User: The target is a bacterial four helix bundle protein.

Target sequence: MPDVVTYRDLDAWSQSMDLVEQCYKVTRSFPADERFGLTSQLRRAACSIPSNVAEGHCRRSTAVYANHVSIALGSHGELETSLDIACRLGMLSKAEKLALDLATASVGRLLSGLHRSLENKIARSIPPRR

Starting binder sequence: SEERKRELTTIIQALNKANGKALNALFNLWMSGDESSAAGERMASLVEAIQSYEAQLHAAFDEYDAL

Structure prediction before any mutation:
């Protein structure tokens, strides 16, 4: 019998997993000489998002969880930058960029909401004094 | 109120799931390579739905924060 609410029920995890798949699909068509450049950087940043959400969710400390979500937010910014670079270099079409931007923005909102929720929980759990 | 916060949480969760489905449908339609006018109309419809879900999410989150 599961005794832990699974991170797989989190929209932040679910949508970021979808985003990882999308990033892998679009980077398959990137030039081969980007294999260890933009392709690697983009895929690594994308994978870091759900990984940190999952790891943070499994921790017992709300502060540790919030820190993992903060790391995921940093990776989200790296992903946005990598997508912008790819688009400016003509490696993503405008249609690809539109779909990825919408998905990335949704994940960003979910991560920000999750982070804010955790920070509020930390603030309420601080003893007034004792 | 706590009841309204619970209602808003349910609304936000439903909107996030619907938005996630629309985002995936848009990406999959784009990946299909379908250039027909019907595919273009569906892509436009999906973009409009996503924009609507995001606007509703923004409003629901603002209301939640105000409580």
């Amino acid at each position: 019998m599961p005794d832990v609410v699974t991170y797989r029920d989190l929209d932040a995890w679910s949508q970021s997993m979808d985003l990882v798949e999308q990033c892998y699909k679009v980077t398959r068509s990137f030039p081969a000489d980007e294999r260890f450049g933009l392709t690697s950087q983009l895929r690594r940043a994308a994978c870091s998002i759900p990984s940190n959400v999952a790891e943070g969710h499994c921790r017992r400390s709300t502060a540790v969880y919030a820190n993992h979500v903060s790391i995921a937010l940093g990776s989200h910014g790296e992903l946005e930058t990598s997508l912008d670079i790819a688009c400016r270099l003509g490696m993503l079409s405008k249609a690809e960029k539109l779909a990825l931007d919408l998905a990335t923005a949704s994940v960003g909102r979910l991560l920000s909401g999750l982070h804010r929720s955790l920070e509020n929980k930390i603030a309420r759990s601080i003893p007034p004094r004792r | 109120s706590e009841e309204r916060k619970r209602e808003l949480t349910t609304i936000i969760q439903a909107l996030n799931k619907a938005n996630g489905k629309a985002l995936n449908a848009l990406f999959n339609l784009w990946m299909s390579g379908d250039e027909s006018s019907a595919a273009g109309e569906r892509m436009a419809s999906l973009v409009e739905a996503i924009q609507s879900y995001e606007a509703q999410l923004h409003a629901a989150f603002d209301e939640y924060d105000a409580l």

All structures and binding outcomes here are predictions, with no measurements behind them.

The first trial is L23->F in the binder. What happens?

Advisor: L23, on the binder's first helix, rests against target L102 and A103. Phenylalanine is predicted to weaken binding greatly, so the starting design remains the incumbent, the best so far. No reliable bound arrangement emerges, possibly because the rigid ring is too bulky for the space leucine fills.

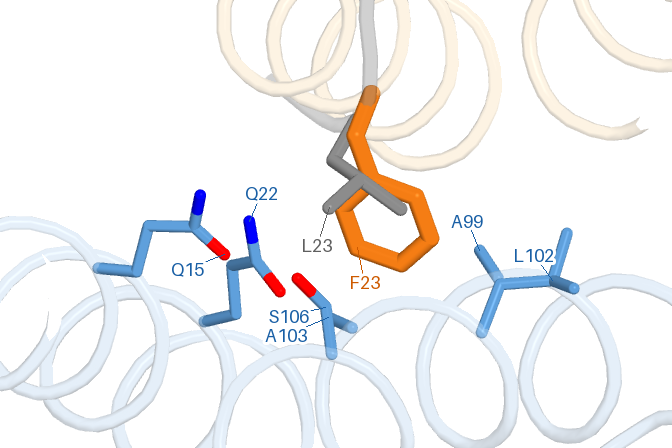
L23->F is overlaid on the earlier pose near target L102 and A103, with the old side chain gray, the new one orange and target residues blue. Each close-up shows one of several predicted models, with close polar atoms joined by dashes; a bond that most other predictions lack is treated as absent in the text.

User: What about W30->H?

Advisor: W30, farther along that helix, contacts target V26, A95 and E96. The variant comes out far behind in the prediction and cannot be placed with confidence. Histidine may be too polar for this largely nonpolar patch.

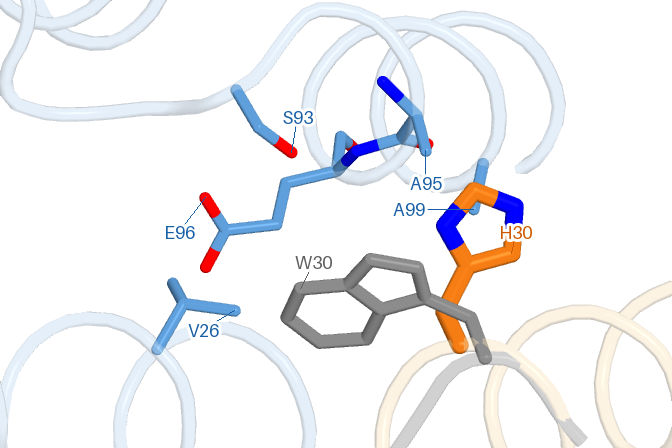
W30->H is overlaid on the earlier pose beside target V26, A95 and E96.

User: How do Q13->M and F61->E fare together?

Advisor: Binder Q13 only grazes target D11, while F61, on the second helix, lies against target R116. The pair is predicted to bind much more tightly and becomes the incumbent. M13 still just brushes D11, whereas E61 settles against target R109 and forms a salt bridge with it. That charge pairing is a plausible cause, though this trial alone cannot separate the substitutions.

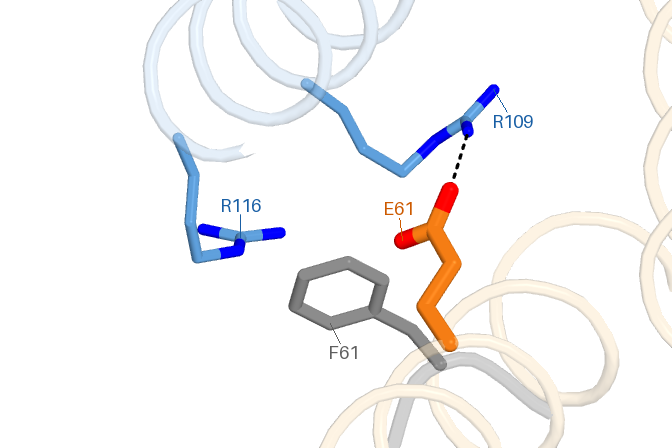
F61->E is shown with target R109 and R116.

User: What does E54->Y do?

Advisor: Binder E54 also forms a salt bridge with target R109. Tyrosine scores far below the incumbent. It touches target S106 and hydrogen-bonds to the backbone at L102 and S106, but the bridge from position 54 disappears, as does one between binder D65 and target R116. The new hydrogen bonds apparently cannot repay the lost charge pairs.

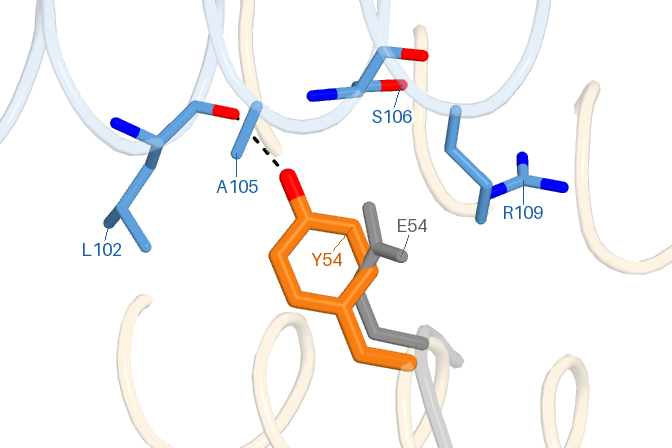
E54->Y is shown with target L102, S106 and R109.

User: Suppose G20->Q is combined with N24->Y?

Advisor: Binder G20 makes only glancing contact with target Q15, and N24 hydrogen-bonds to target D18 and Q22. The combination is expected to hurt badly and yields no dependable complex. Replacing a compact amide with a large ring could disrupt those hydrogen bonds, but neither substitution can be blamed individually.

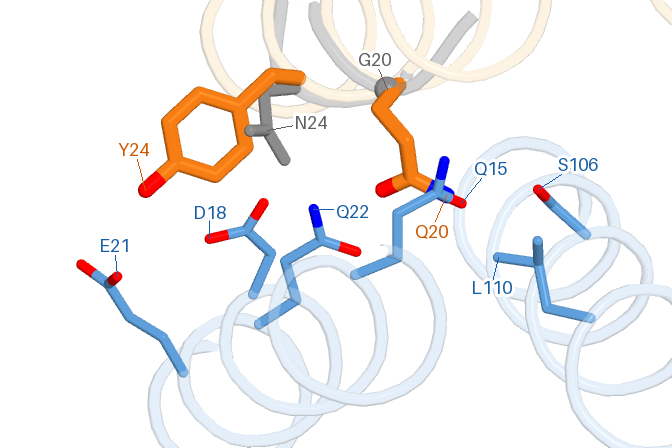
G20->Q and N24->Y are overlaid on the earlier pose near target Q15, D18 and Q22.

User: And W30->K?

Advisor: In the incumbent, W30 leans on target V26 and E96. With lysine, the design is predicted to bind far more weakly, and its placement is uncertain. Although lysine could in principle pair with E96, a charge beside V26 probably costs more than it gains.

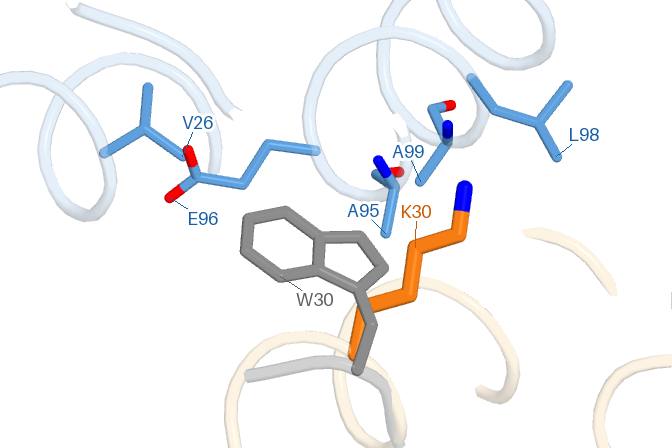
W30->K is overlaid on the earlier pose near target V26, A95 and E96.

User: What happens with G20->I?

Advisor: Glycine has no side chain and hardly reaches target Q15. Isoleucine comes out far behind in the prediction, with no trustworthy binding geometry. A nonpolar side chain that branches close to the backbone may fit poorly against this polar stretch of the target.

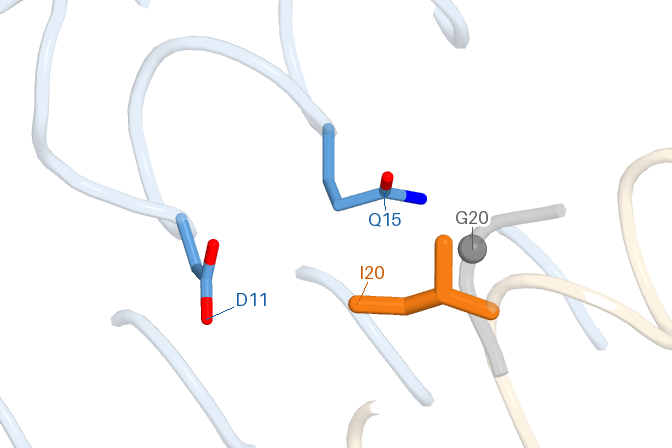
G20->I is shown with target D11 and Q15.

User: How about G20->R?

Advisor: The starting point is the same faint contact with target Q15. Arginine is predicted to strengthen binding and joins M13 and E61 in the incumbent. It lies along target S14 and Q15 and forms a salt bridge with D18. Binder N16 also gains a hydrogen bond to target D11, while binder N24 loses its packing against D18. Arginine's flexible stem likely lets it follow the surface and deliver a positive charge to the acid.

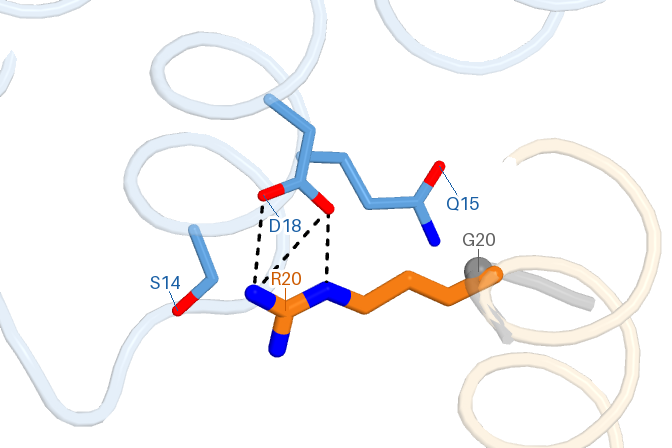
G20->R is shown with target S14, Q15 and D18.

User: What is the effect of E61->H?

Advisor: Binder E61 both touches target R109 and pairs with its charge. Histidine scores below the incumbent, so glutamate stays. H61 scarcely reaches R109, and binder N16 no longer packs against target D11. Being mostly neutral, histidine presumably cannot replace the salt bridge.

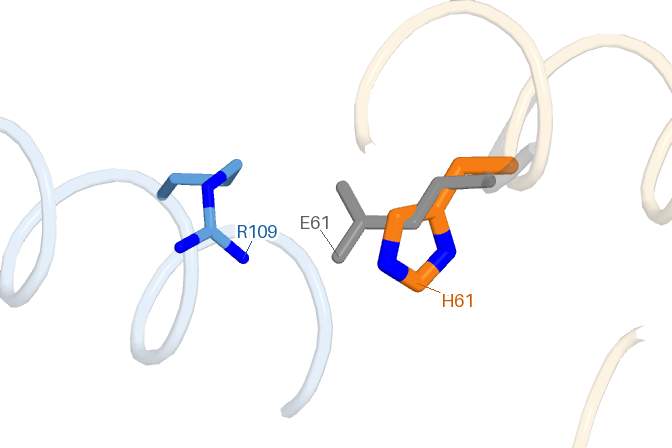
E61->H is shown with target R109.

User: What about L23->N together with F27->H?

Advisor: Binder L23 sits against target L102 and A103, and F27 spans target Q22, K25, V26 and L100. This pair is predicted to weaken binding sharply, leaving no convincing docked structure. Both substitutions make the hydrophobic middle of the interface more polar, a likely cause, though their separate shares are unknown.

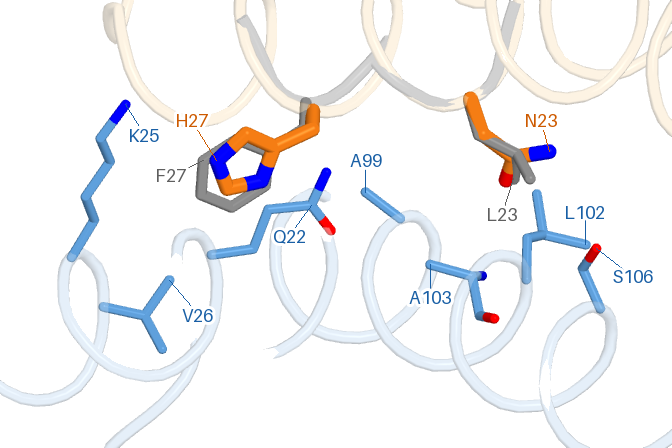
L23->N and F27->H are overlaid on the earlier pose near target Q22, K25, V26, L102 and A103.

User: How does W30->K fare now that the binder carries R20?

Advisor: Here W30 touches target V26, A95 and E96. Lysine again comes out far behind in the prediction. The binder adopts a different pose, in which K30 has no consistent partner on the target. This fits the idea that the patch accommodates a charged side chain poorly.

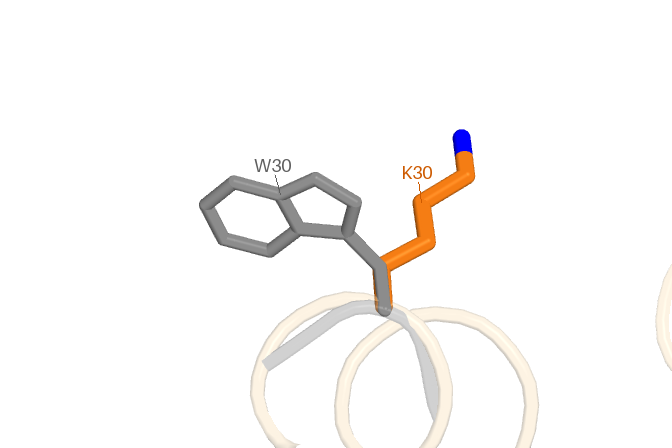
W30->K is shown with the old binder laid onto the new pose and no target residue near enough to draw.

User: And R20->L with W30->R?

Advisor: Binder R20 contacts target S14, Q15 and D18, while W30 covers target V26, A95 and E96. The variant scores far below the incumbent and has no reliable placement. It removes a charge from a polar region and adds one to a mostly nonpolar region, and either or both could be responsible.

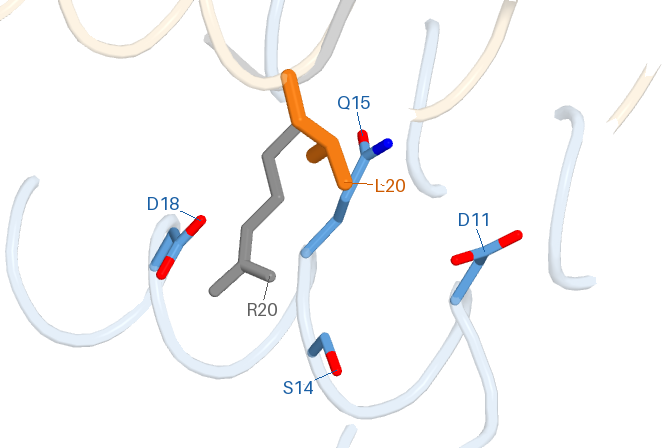
R20->L is overlaid on the earlier pose near target S14, Q15 and D18.

User: What does L57->Y change?

Advisor: L57 lies between binder E54 and E61 on the second helix, against target R109. Tyrosine is expected to hurt. It still touches R109, and E54 gains packing there, but E61 loses both its packing and its salt bridge with that arginine. The larger ring may get in the way of that pairing.

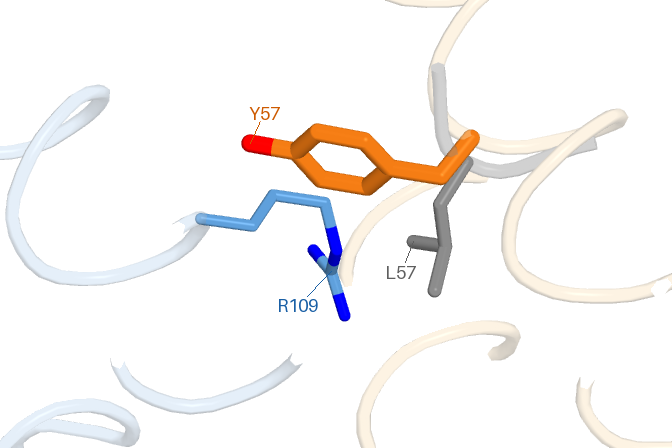
L57->Y is shown with target R109.

User: What if M13->Q restores the starting residue?

Advisor: In the incumbent, M13 has no persistent target contact. Predicted binding is about the same with glutamine, which finds no steady partner either, and M13 is retained. This suggests that F61->E supplies the gain in the earlier paired trial.

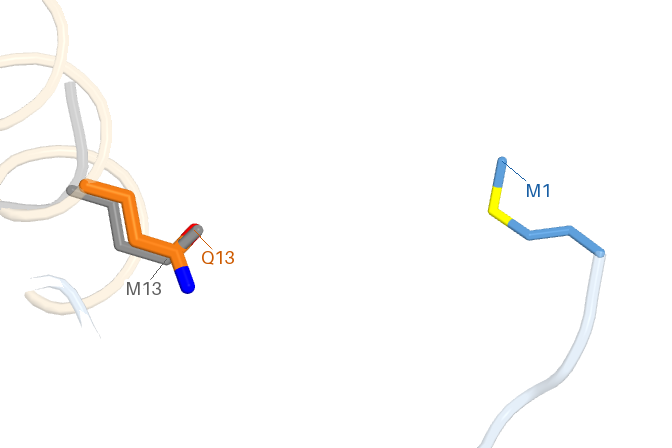
M13->Q is shown with target M1.

User: How does W30->V compare?

Advisor: Binder W30 still rests on target V26, A95 and E96. Valine comes out ahead in the prediction and is carried forward. V30 keeps the contacts with A95 and E96, while neighboring binder M31 now reaches V26. Set beside histidine and lysine, this suggests that nonpolar character matters more here than a large ring, and that a smaller residue leaves M31 room to pack.

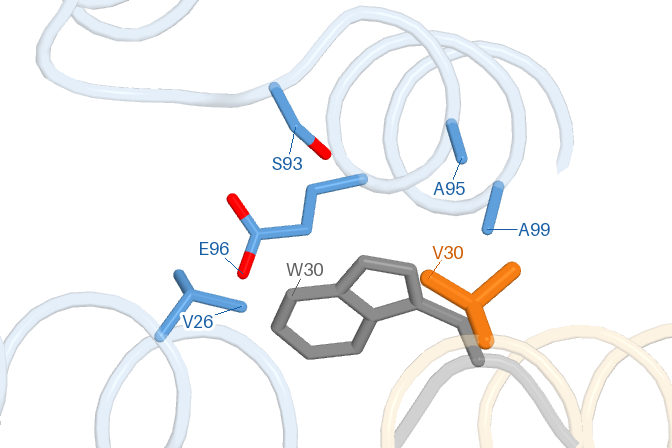
W30->V is shown with target V26, A95 and E96.

User: What happens with L57->P?

Advisor: Binder L57 lies against target R109. The proline variant is predicted to bind more weakly. P57 keeps that contact, and binder E54 gains packing and a hydrogen bond with target S106, but binder E61 loses its packing on R109. Proline lacks the backbone hydrogen that helices use for bonding, so it may distort this segment.

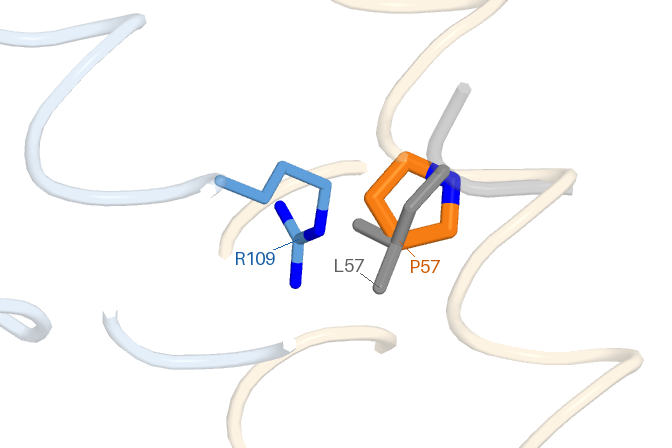
L57->P is shown with target R109.

User: And Q51->L?

Advisor: Q51, on the binder's second helix, makes no lasting contact with the target. Leucine scores about level with the incumbent, so Q51 stays. L51 only skims target L102, probably too lightly to matter.

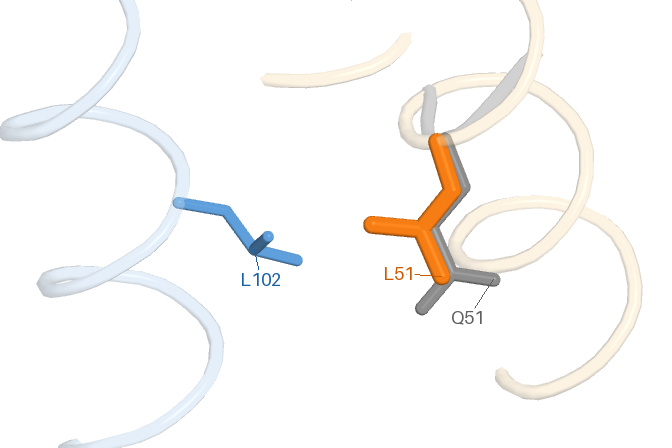
Q51->L is shown with target L102.

User: Which design is best overall?

Advisor: The one carrying Q13->M, G20->R, W30->V and F61->E. It is predicted to bind much more tightly than the start, and its interface is modelled with confidence.

Final sequence: SEERKRELTTIIMALNKANRKALNALFNLVMSGDESSAAGERMASLVEAIQSYEAQLHAAEDEYDAL

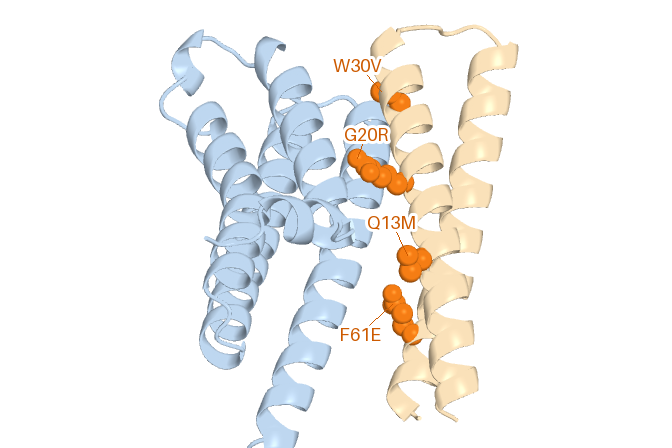
The whole final complex shows the target in pale blue and the binder in pale orange, with side chains that differ from the start as orange spheres.

User: What does this target want from a binder?

Advisor: The predictions favor a nonpolar strip on the binder's first helix: L23 against target L102 and A103, L26 against A99, F27 against Q22, K25, V26 and L100, V30 against A95 and E96, and M31 against K25 and V26. Binder V47 and I50 add packing on target L102. At position 30, compact valine is preferred to tryptophan.

Beside that strip, they favor polar side chains, with binder R20 pairing with target D18. Hydrogen bonds run from binder N16 to target D11, Q15 and R109, from N19 to S106, and from N24 to D18 and Q22, although no trial isolates these asparagines. On the second helix, they favor acids at 54 and 61 flanking L57, all meeting target R109, while binder D65 pairs with target R116. The substitutions tried at binder positions 13 and 51 make little difference.

The predictions disfavor a bulky ring at binder position 23, polar or positive side chains at 30, a branched nonpolar residue at 20, tyrosine or proline at 57, and the loss of either acid facing target R109.